# Side-chain replacements in a minibinder against a NusG-like domain

The surface covered by the binder comprised one helix of the target together with neighboring strands and loops, and it presented aliphatic and aromatic side chains with charged residues at one edge. The target was a NusG-like N-terminal domain-containing protein from Rhodobacterales, possibly represented here by a single domain. All structures and outcomes below came from prediction, and none was measured in a laboratory.

Target sequence: MLSLRSAQFIAATWHLVLCKPGQNHIACRNLRGMGFDVFMPLHMSDRRRRGRLQQEPMPVFKGYVFVSAGQGAGQWHKLRSTPGVAQLIGFAGGVPAQVPASVVAGLMERCDAEGLLQPDQDFARGERIRITSGPFTDFVTTIEHVDAESRVHVLLDLLGSKARVAIDPARIARAI

Starting binder sequence: DGFSMKEYLEALEKAKTPNEVFDILINGVLELIVTQHNKLSPEEMDKTEEEMFKEAKKRIKELQ

In silico complex, binder last:
Amino acid sequence: MLSLRSAQFIAATWHLVLCKPGQNHIACRNLRGMGFDVFMPLHMSDRRRRGRLQQEPMPVFKGYVFVSAGQGAGQWHKLRSTPGVAQLIGFAGGVPAQVPASVVAGLMERCDAEGLLQPDQDFARGERIRITSGPFTDFVTTIEHVDAESRVHVLLDLLGSKARVAIDPARIARAI
Amino acid sequence: DGFSMKEYLEALEKAKTPNEVFDILINGVLELIVTQHNKLSPEEMDKTEEEMFKEAKKRIKELQ
């Protein structure tokens, strides 16, 4: 599989495919089997299974996947009849619509290698950050961890003592 | 009718971070394509997308 961030993959022309209901993964598998490059951004979504609330990866854009020619350029005429595919989104007259490359690249930049979209305020352990509001404004520190409520835990040196503080991601910014 | 330039611009004005602007742009462009592809010519789509990118870039500069 091509790297999500390879120059060839990012520079490709992207189109939008509507999948049949509940068949995103079927469409992806079949399109990839024909040589197309397929990108399906995922997010963790809550779902009740066996009486428990669980988080599962689910398509960010229900029913849609991004497709580019890849090694499947000779197979475009078969795309619309591919199992799991409902429609190739296009203009009147059948010309496929293009998704701007910067939109697709921006989505890929925000996904991990598995295609899981990270929240735009999702900070990680080890990142250096600056606090932008509140009593600790302008402190620069390193993230110790992010808890289940997405609060960022840092260690601050206050008057010679270390204090652990949980901070809302909206009140911090990445420091270089 | 899905896509509305007015609603898109209103959302941009409320955005507080560059990442929020980018989310609004991505969702807006995809909504434009999905809901308007059978009504707009390719040239009309491109022009609308260009305006959307211009306004998003402007908003990002205001936030920095």

The 64-residue minibinder met the target through its second and third helices. In each round, a script made one or more replacements in the current lead, initially the starting design, and the variant was compared with that lead.

## 1. E20Q+I33V

Both positions lay in binder helix 2, where E20 had no persistent target contact and I33 rested against target V99. The variant ranked worse. Q20 hydrogen-bonded to target E127 and touched R174, while V33 lost V99 and only grazed I89, A97 and Q98. The shorter valine may have loosened the hydrophobic packing, although neither replacement was tested alone.

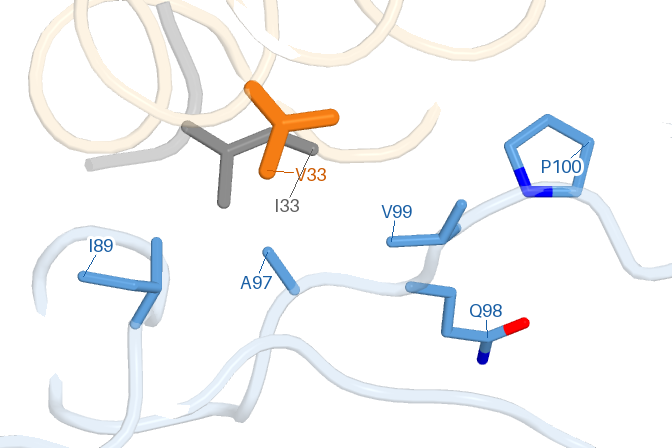
I33V near target I89, A97, Q98 and V99, with the old side chain in gray, the new in orange and target residues in blue. Only one of the repeated predictions is pictured each time, with dashes for its possible hydrogen bonds; the description keeps to bonds found in a majority of the models.

## 2. H37L+P42Y

H37, in helix 2, lay against target I89 and G90 and hydrogen-bonded to the G90 backbone; P42, in helix 3, touched target F91. The pair was computed to be strongly unfavorable. No reliable binding arrangement emerged. Leucine could not have kept the side-chain hydrogen bond, but the tyrosine might equally have been responsible.

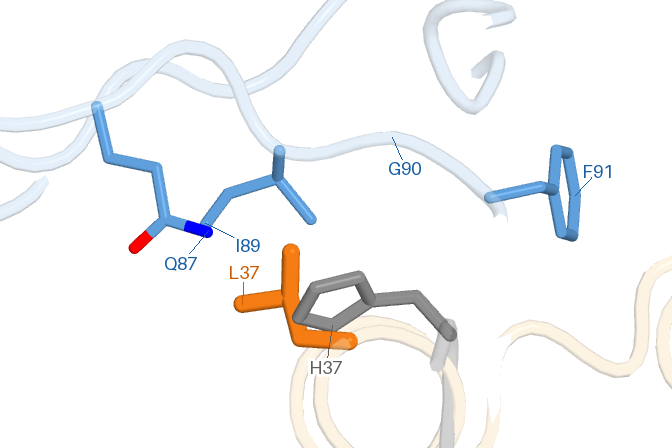
H37L overlaid on the earlier pose, beside target I89, G90 and F91.

## 3. N19R+D23H

On helix 2, N19 touched target D120 and D23 formed a salt bridge with target R110. This variant ranked far worse, and its placement was uncertain. Adding a positive charge and removing a negative one near R110 may have made the pairing less complementary.

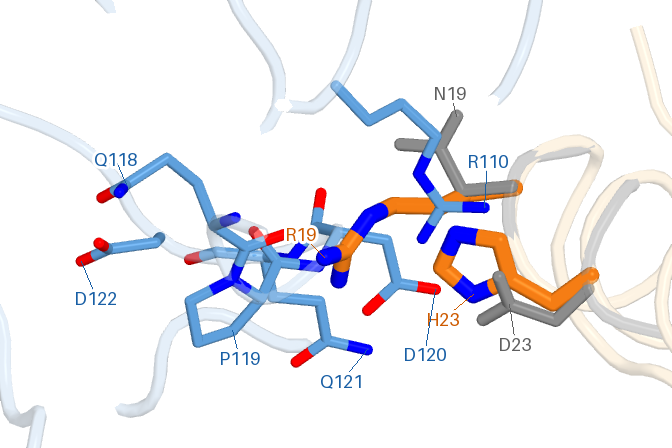
N19R+D23H overlaid on the earlier pose, near target R110, P119 and D120.

## 4. N19H+D23E+I33P

These helix 2 replacements altered the contacts with target D120, R110 and V99, respectively. The result was computed to be highly unfavorable, with no dependable pose. Glutamate retained the charge at position 23, but proline lacks a backbone amide hydrogen and could have distorted the helix. The three effects could not be separated.

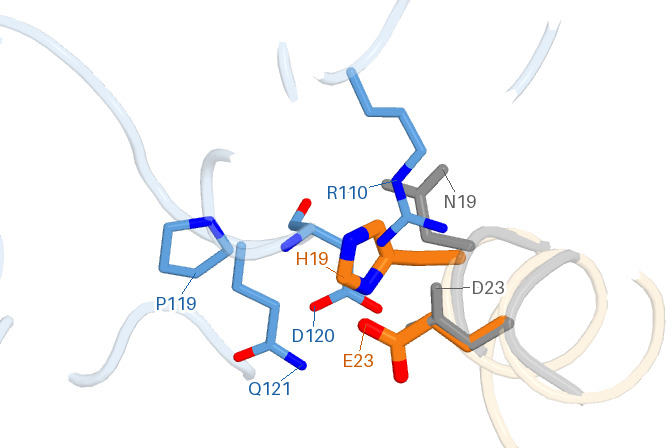
N19H+D23E overlaid on the earlier pose, near target R110 and D120.

## 5. L30Y+F53Y

L30, in helix 2, contacted target F61 and F66, and F53, in helix 3, covered target P100 and V103. With both tyrosines the design ranked far worse and could not be placed with confidence. A bulky ring at position 30, or a hydroxyl on either nonpolar patch, may have been hard to accommodate.

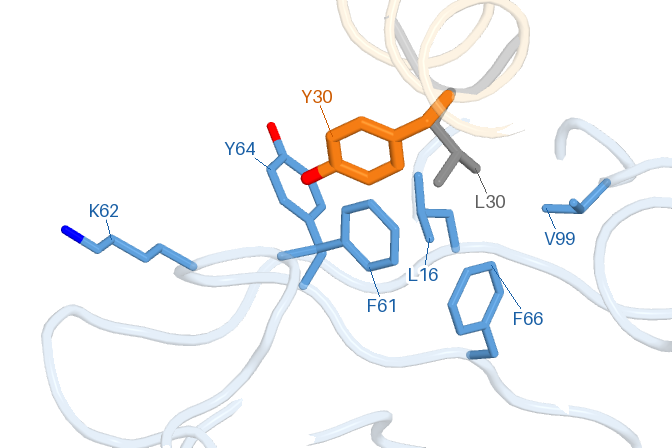
L30Y overlaid on the earlier pose, among target L16, F61, Y64 and F66.

## 6. F22M

The ring of F22, on helix 2, lay against G106 and R110 of the target helix. Methionine was computed to be strongly unfavorable. It kept no consistent target contact, and the binder shifted. A flat ring can sit closely over a glycine, and the flexible methionine apparently could not supply that support.

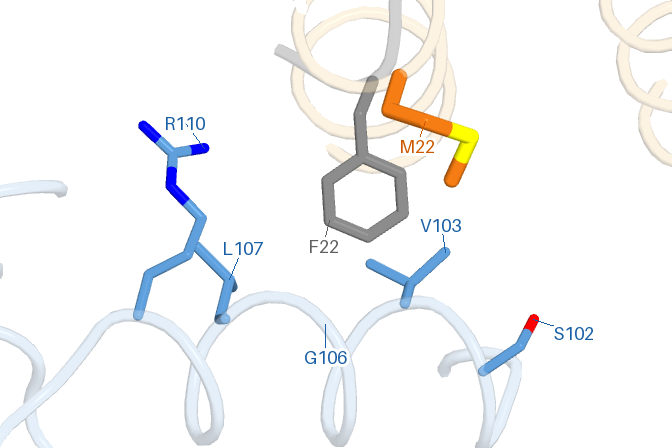
F22M beside target V103, G106 and R110.

## 7. I26F

One helical turn along, I26 met target V103 and L107. Phenylalanine left the ranking essentially unchanged and was not carried forward. It retained both contacts and added target G106, suggesting that the site had room for a larger hydrophobic group but gained little from it.

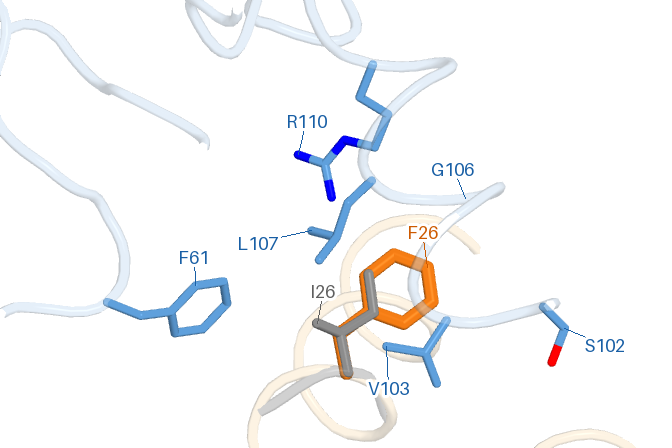
I26F against target V103, G106 and L107.

## 8. L30V+I33Y

This round shortened the helix 2 residue facing target F61 and F66 and enlarged the one facing V99. The variant ranked far worse, and its position on the target was unresolved. Valine may have left a gap, or tyrosine may have crowded its neighbors.

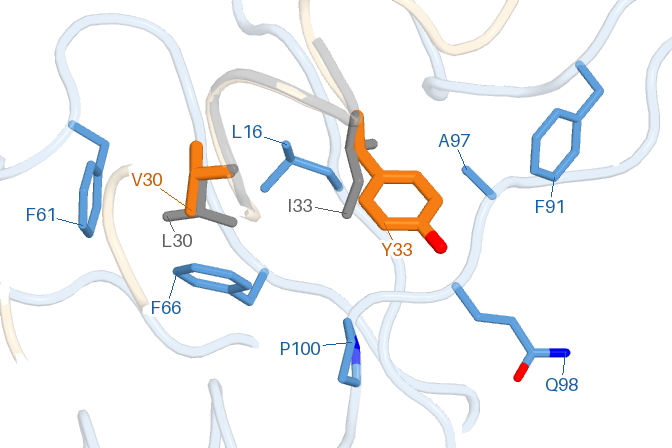
L30V+I33Y overlaid on the earlier pose, near target L16, F61, F66 and P100.

## 9. P42Y

P42, which touched target F91 from the start of helix 3, was now replaced alone. The change was computed to be very unfavorable and yielded no trustworthy pose. Proline suits the first turn of a helix, so it probably contributed both local shape and a compact contact. Since P42Y alone did this much harm, round 2 could not establish the effect of H37L.

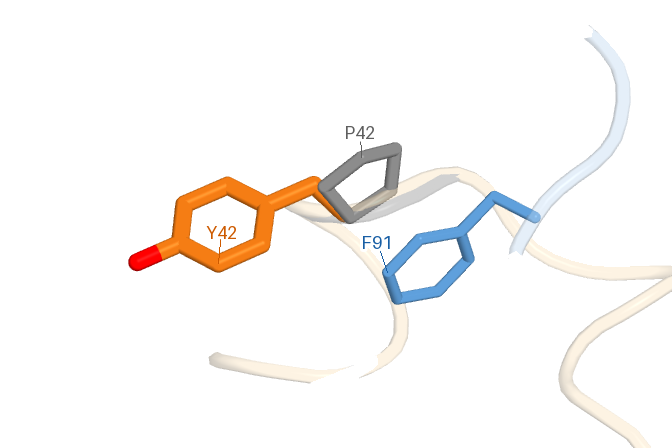
P42Y overlaid on the earlier pose, next to target F91.

## 10. F22Y+L40Y+S41P

F22 contacted target G106 and R110, whereas L40 and S41, in the loop between binder helices 2 and 3, only brushed target F91. The combination ranked far worse. With the pose uncertain, an ill-fitting hydroxyl at position 22 and a reshaped loop both remained plausible causes.

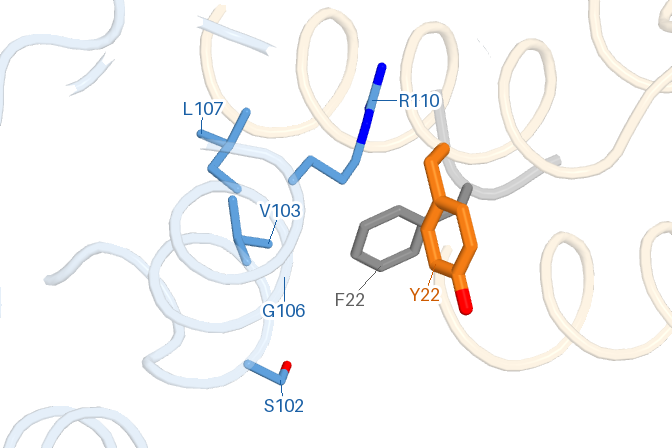
F22Y near target V103, G106 and R110.

## 11. D46E

D46, in helix 3, made no lasting contact with the target. Glutamate was computed to be favorable, and this variant became the current lead. E46 did not engage the target either, so contacts did not explain the gain; the greater helix-forming tendency of glutamate was one possibility.

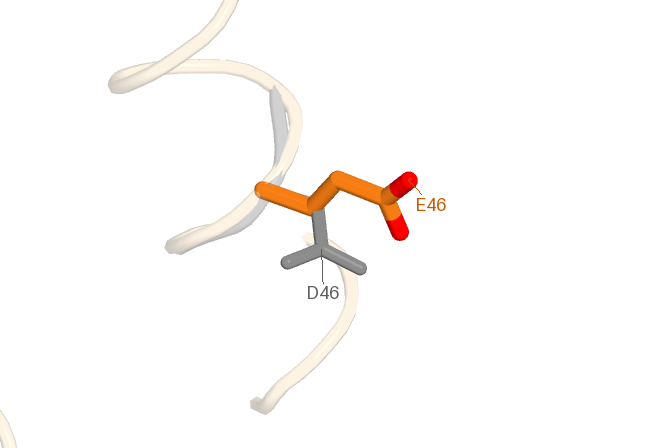
D46E, with the old binder overlaid on the new pose and no target residue close enough to draw.

## 12. S41R

The loop residue S41 had only marginal contact with target F91. Arginine in its place ranked worse. Its contact with F91 was equally faint, and binder L30 additionally reached target V103, neither of which accounted for the decline. Serine often caps the start of a helix, and that role may have been lost.

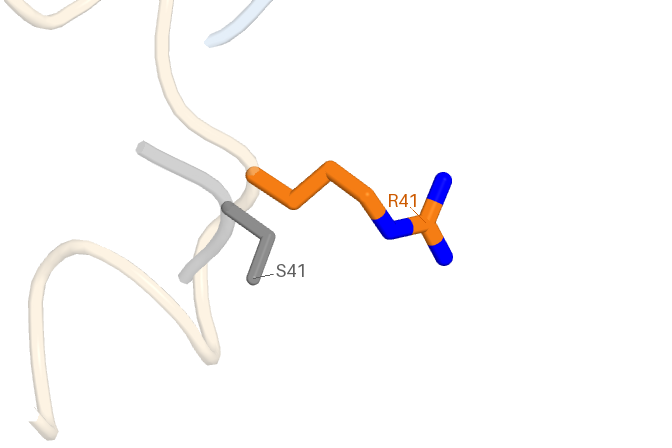
S41R, with no target residue close enough to draw.

## 13. I33V+M45Q

I33 of helix 2 lay against target V99, and M45 of helix 3 against target F91. Together the replacements were computed to be strongly unfavorable, leaving the binding arrangement in doubt. Both reduced hydrophobic surface. I33V had also accompanied the decline in round 1, though again it was not isolated.

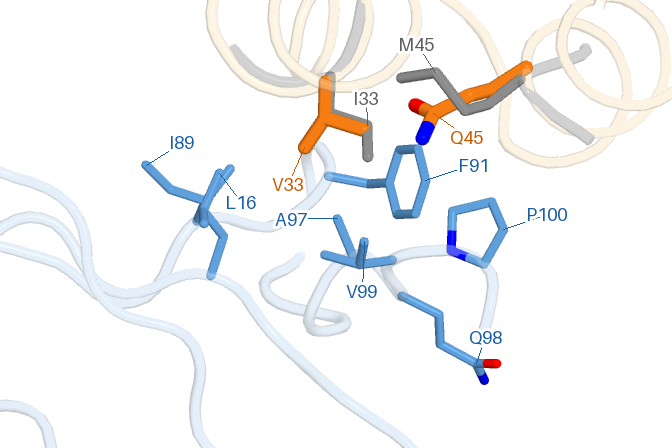
I33V+M45Q overlaid on the earlier pose, near target I89, F91 and V99.

## 14. V29A+H37M

Within helix 2, V29 touched target P100 and V103, while H37 contacted I89 and hydrogen-bonded to the G90 backbone. The ranking was far worse, and no convincing pose was obtained. Alanine offered less packing surface and methionine could not reproduce the histidine's bond, so either loss could have mattered.

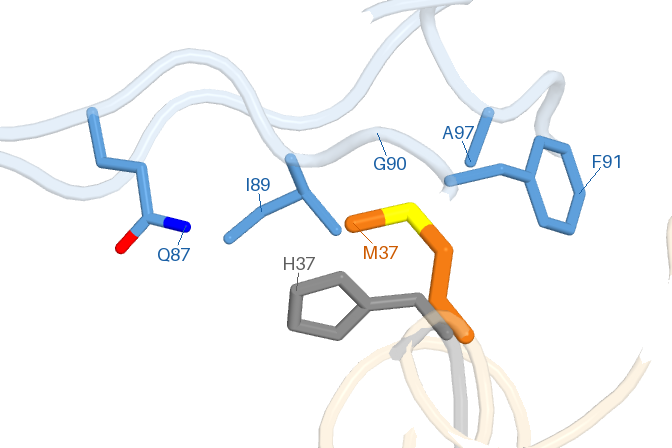
H37M overlaid on the earlier pose, beside target I89, G90 and F91.

## 15. L30I+V34M

These helix 2 positions faced the target's aromatic cluster, L30 at F61 and F66 and V34 at Y64. The pair ranked better and was carried forward as the current lead. I30 kept both phenylalanines and also reached target V103, M34 stayed against Y64, and binder I26 gained target G106. Reshaping these side chains while keeping them nonpolar probably improved the fit, though the credit could not be divided.

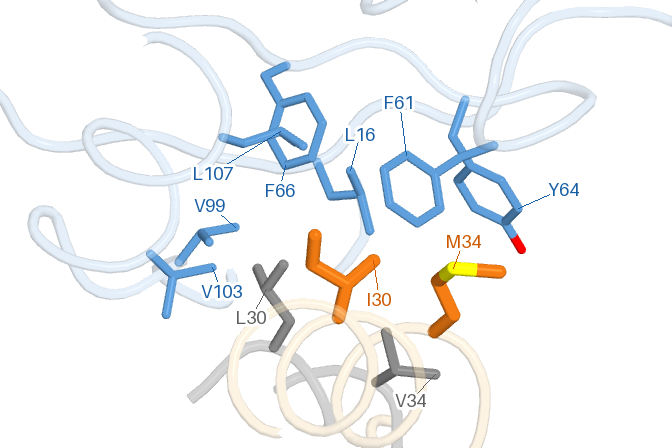
L30I+V34M among target F61, Y64, F66 and V103.

## 16. D23T+I33R+E49D

In the current lead, D23 paired with target R110, I33 touched target L16 and V99, and E49 of helix 3 lay against target P100. The three replacements were computed to be highly unfavorable, and the binder lacked a credible placement. A charged arginine in the nonpolar site at position 33 was a likely liability, though the other changes may have contributed.

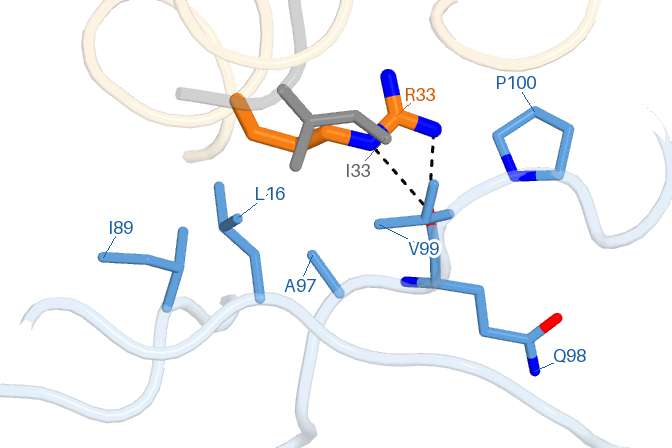
I33R near target L16, I89 and V99.

## 17. N19E

By this stage N19, in helix 2, made hydrogen bonds to target R110, including one through backbone. Glutamate ranked far worse and gave no well-defined pose. Its charge might have been repelled by target D120, but arginine and histidine had also appeared in poorer variants, suggesting a preference for a small, neutral amide.

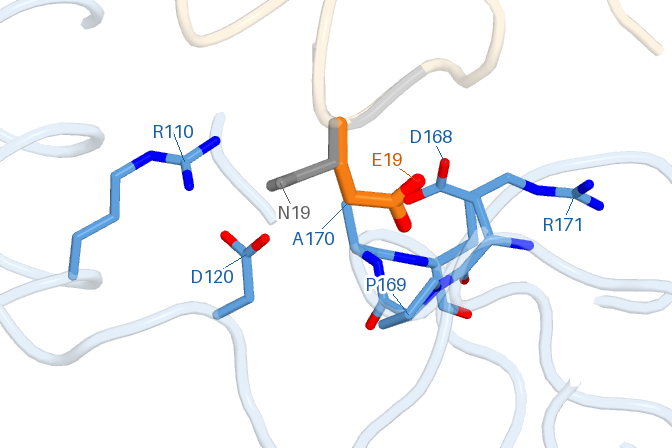
N19E overlaid on the earlier pose, near target R110 and D120.

## 18. D23Y+N27F+E55N

On helix 2, D23 held the salt bridge to target R110 and N27 scarcely reached target F61; E55, on helix 3, had no regular target contact. The combination was computed to be favorable and became the current lead. Y23 lay against target R110, L117, P119 and D120 and hydrogen-bonded to the backbone of Q118 and P119. F27 covered target V60, F61 and L117, while N55 remained uninvolved. The two rings probably extended the interface enough to outweigh the lost salt bridge, although no replacement was isolated.

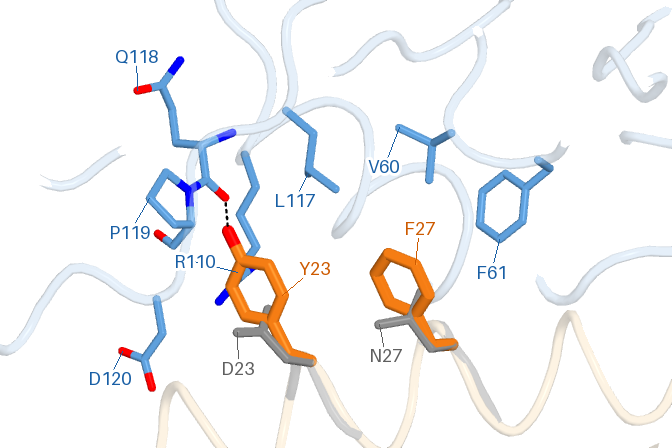
D23Y+N27F near target V60, F61, R110, L117 and P119, with the old binder overlaid on the new pose.

## The resulting design and the target's preferences

The best design overall carried D23Y+N27F+L30I+V34M+D46E+E55N. It ranked far better than the starting design, and its interface was predicted with confidence.

Final binder sequence: DGFSMKEYLEALEKAKTPNEVFYILIFGVIELIMTQHNKLSPEEMEKTEEEMFKNAKKRIKELQ

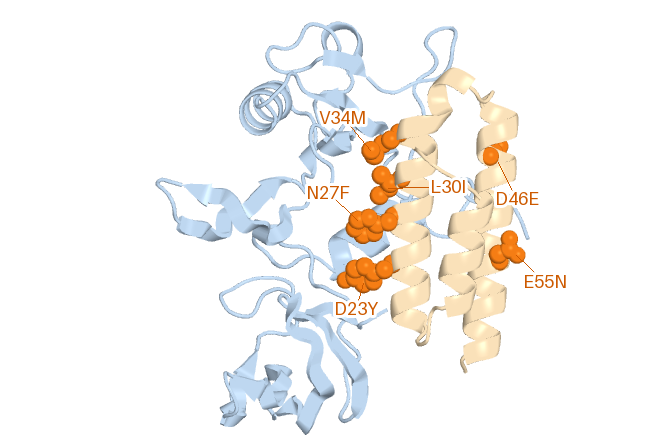
The final complex, with the target in pale blue, the binder in pale orange and side chains differing from the start as orange spheres.

The predictions favored a largely hydrophobic face on binder helix 2. Phenylalanine suited position 22 beside target R110, and either isoleucine or phenylalanine suited position 26 over V103 and L107. Binder V29, I30, I33 and M34 continued this face across target P100, F61, F66, V99 and Y64. Aromatic residues at 23 and 27, introduced together, extended it onto target V60 and the loop from L117 to D120.

At the ends of the face, the favored designs kept polar partners: binder N19 for target R110 and D120, E20 for R174, and H37 for the G90 backbone. From helix 3, P42 and M45 covered target F91, and E49 and F53 covered P100, while glutamate was preferred at 46 without contacting the target.

The clearest replacements to avoid, each computed to be unfavorable alone, were N19E, F22M, S41R and P42Y. Changes to I33 or H37, and tyrosine or valine at 30, appeared only in poorer combinations, so the predictions argued against them less directly.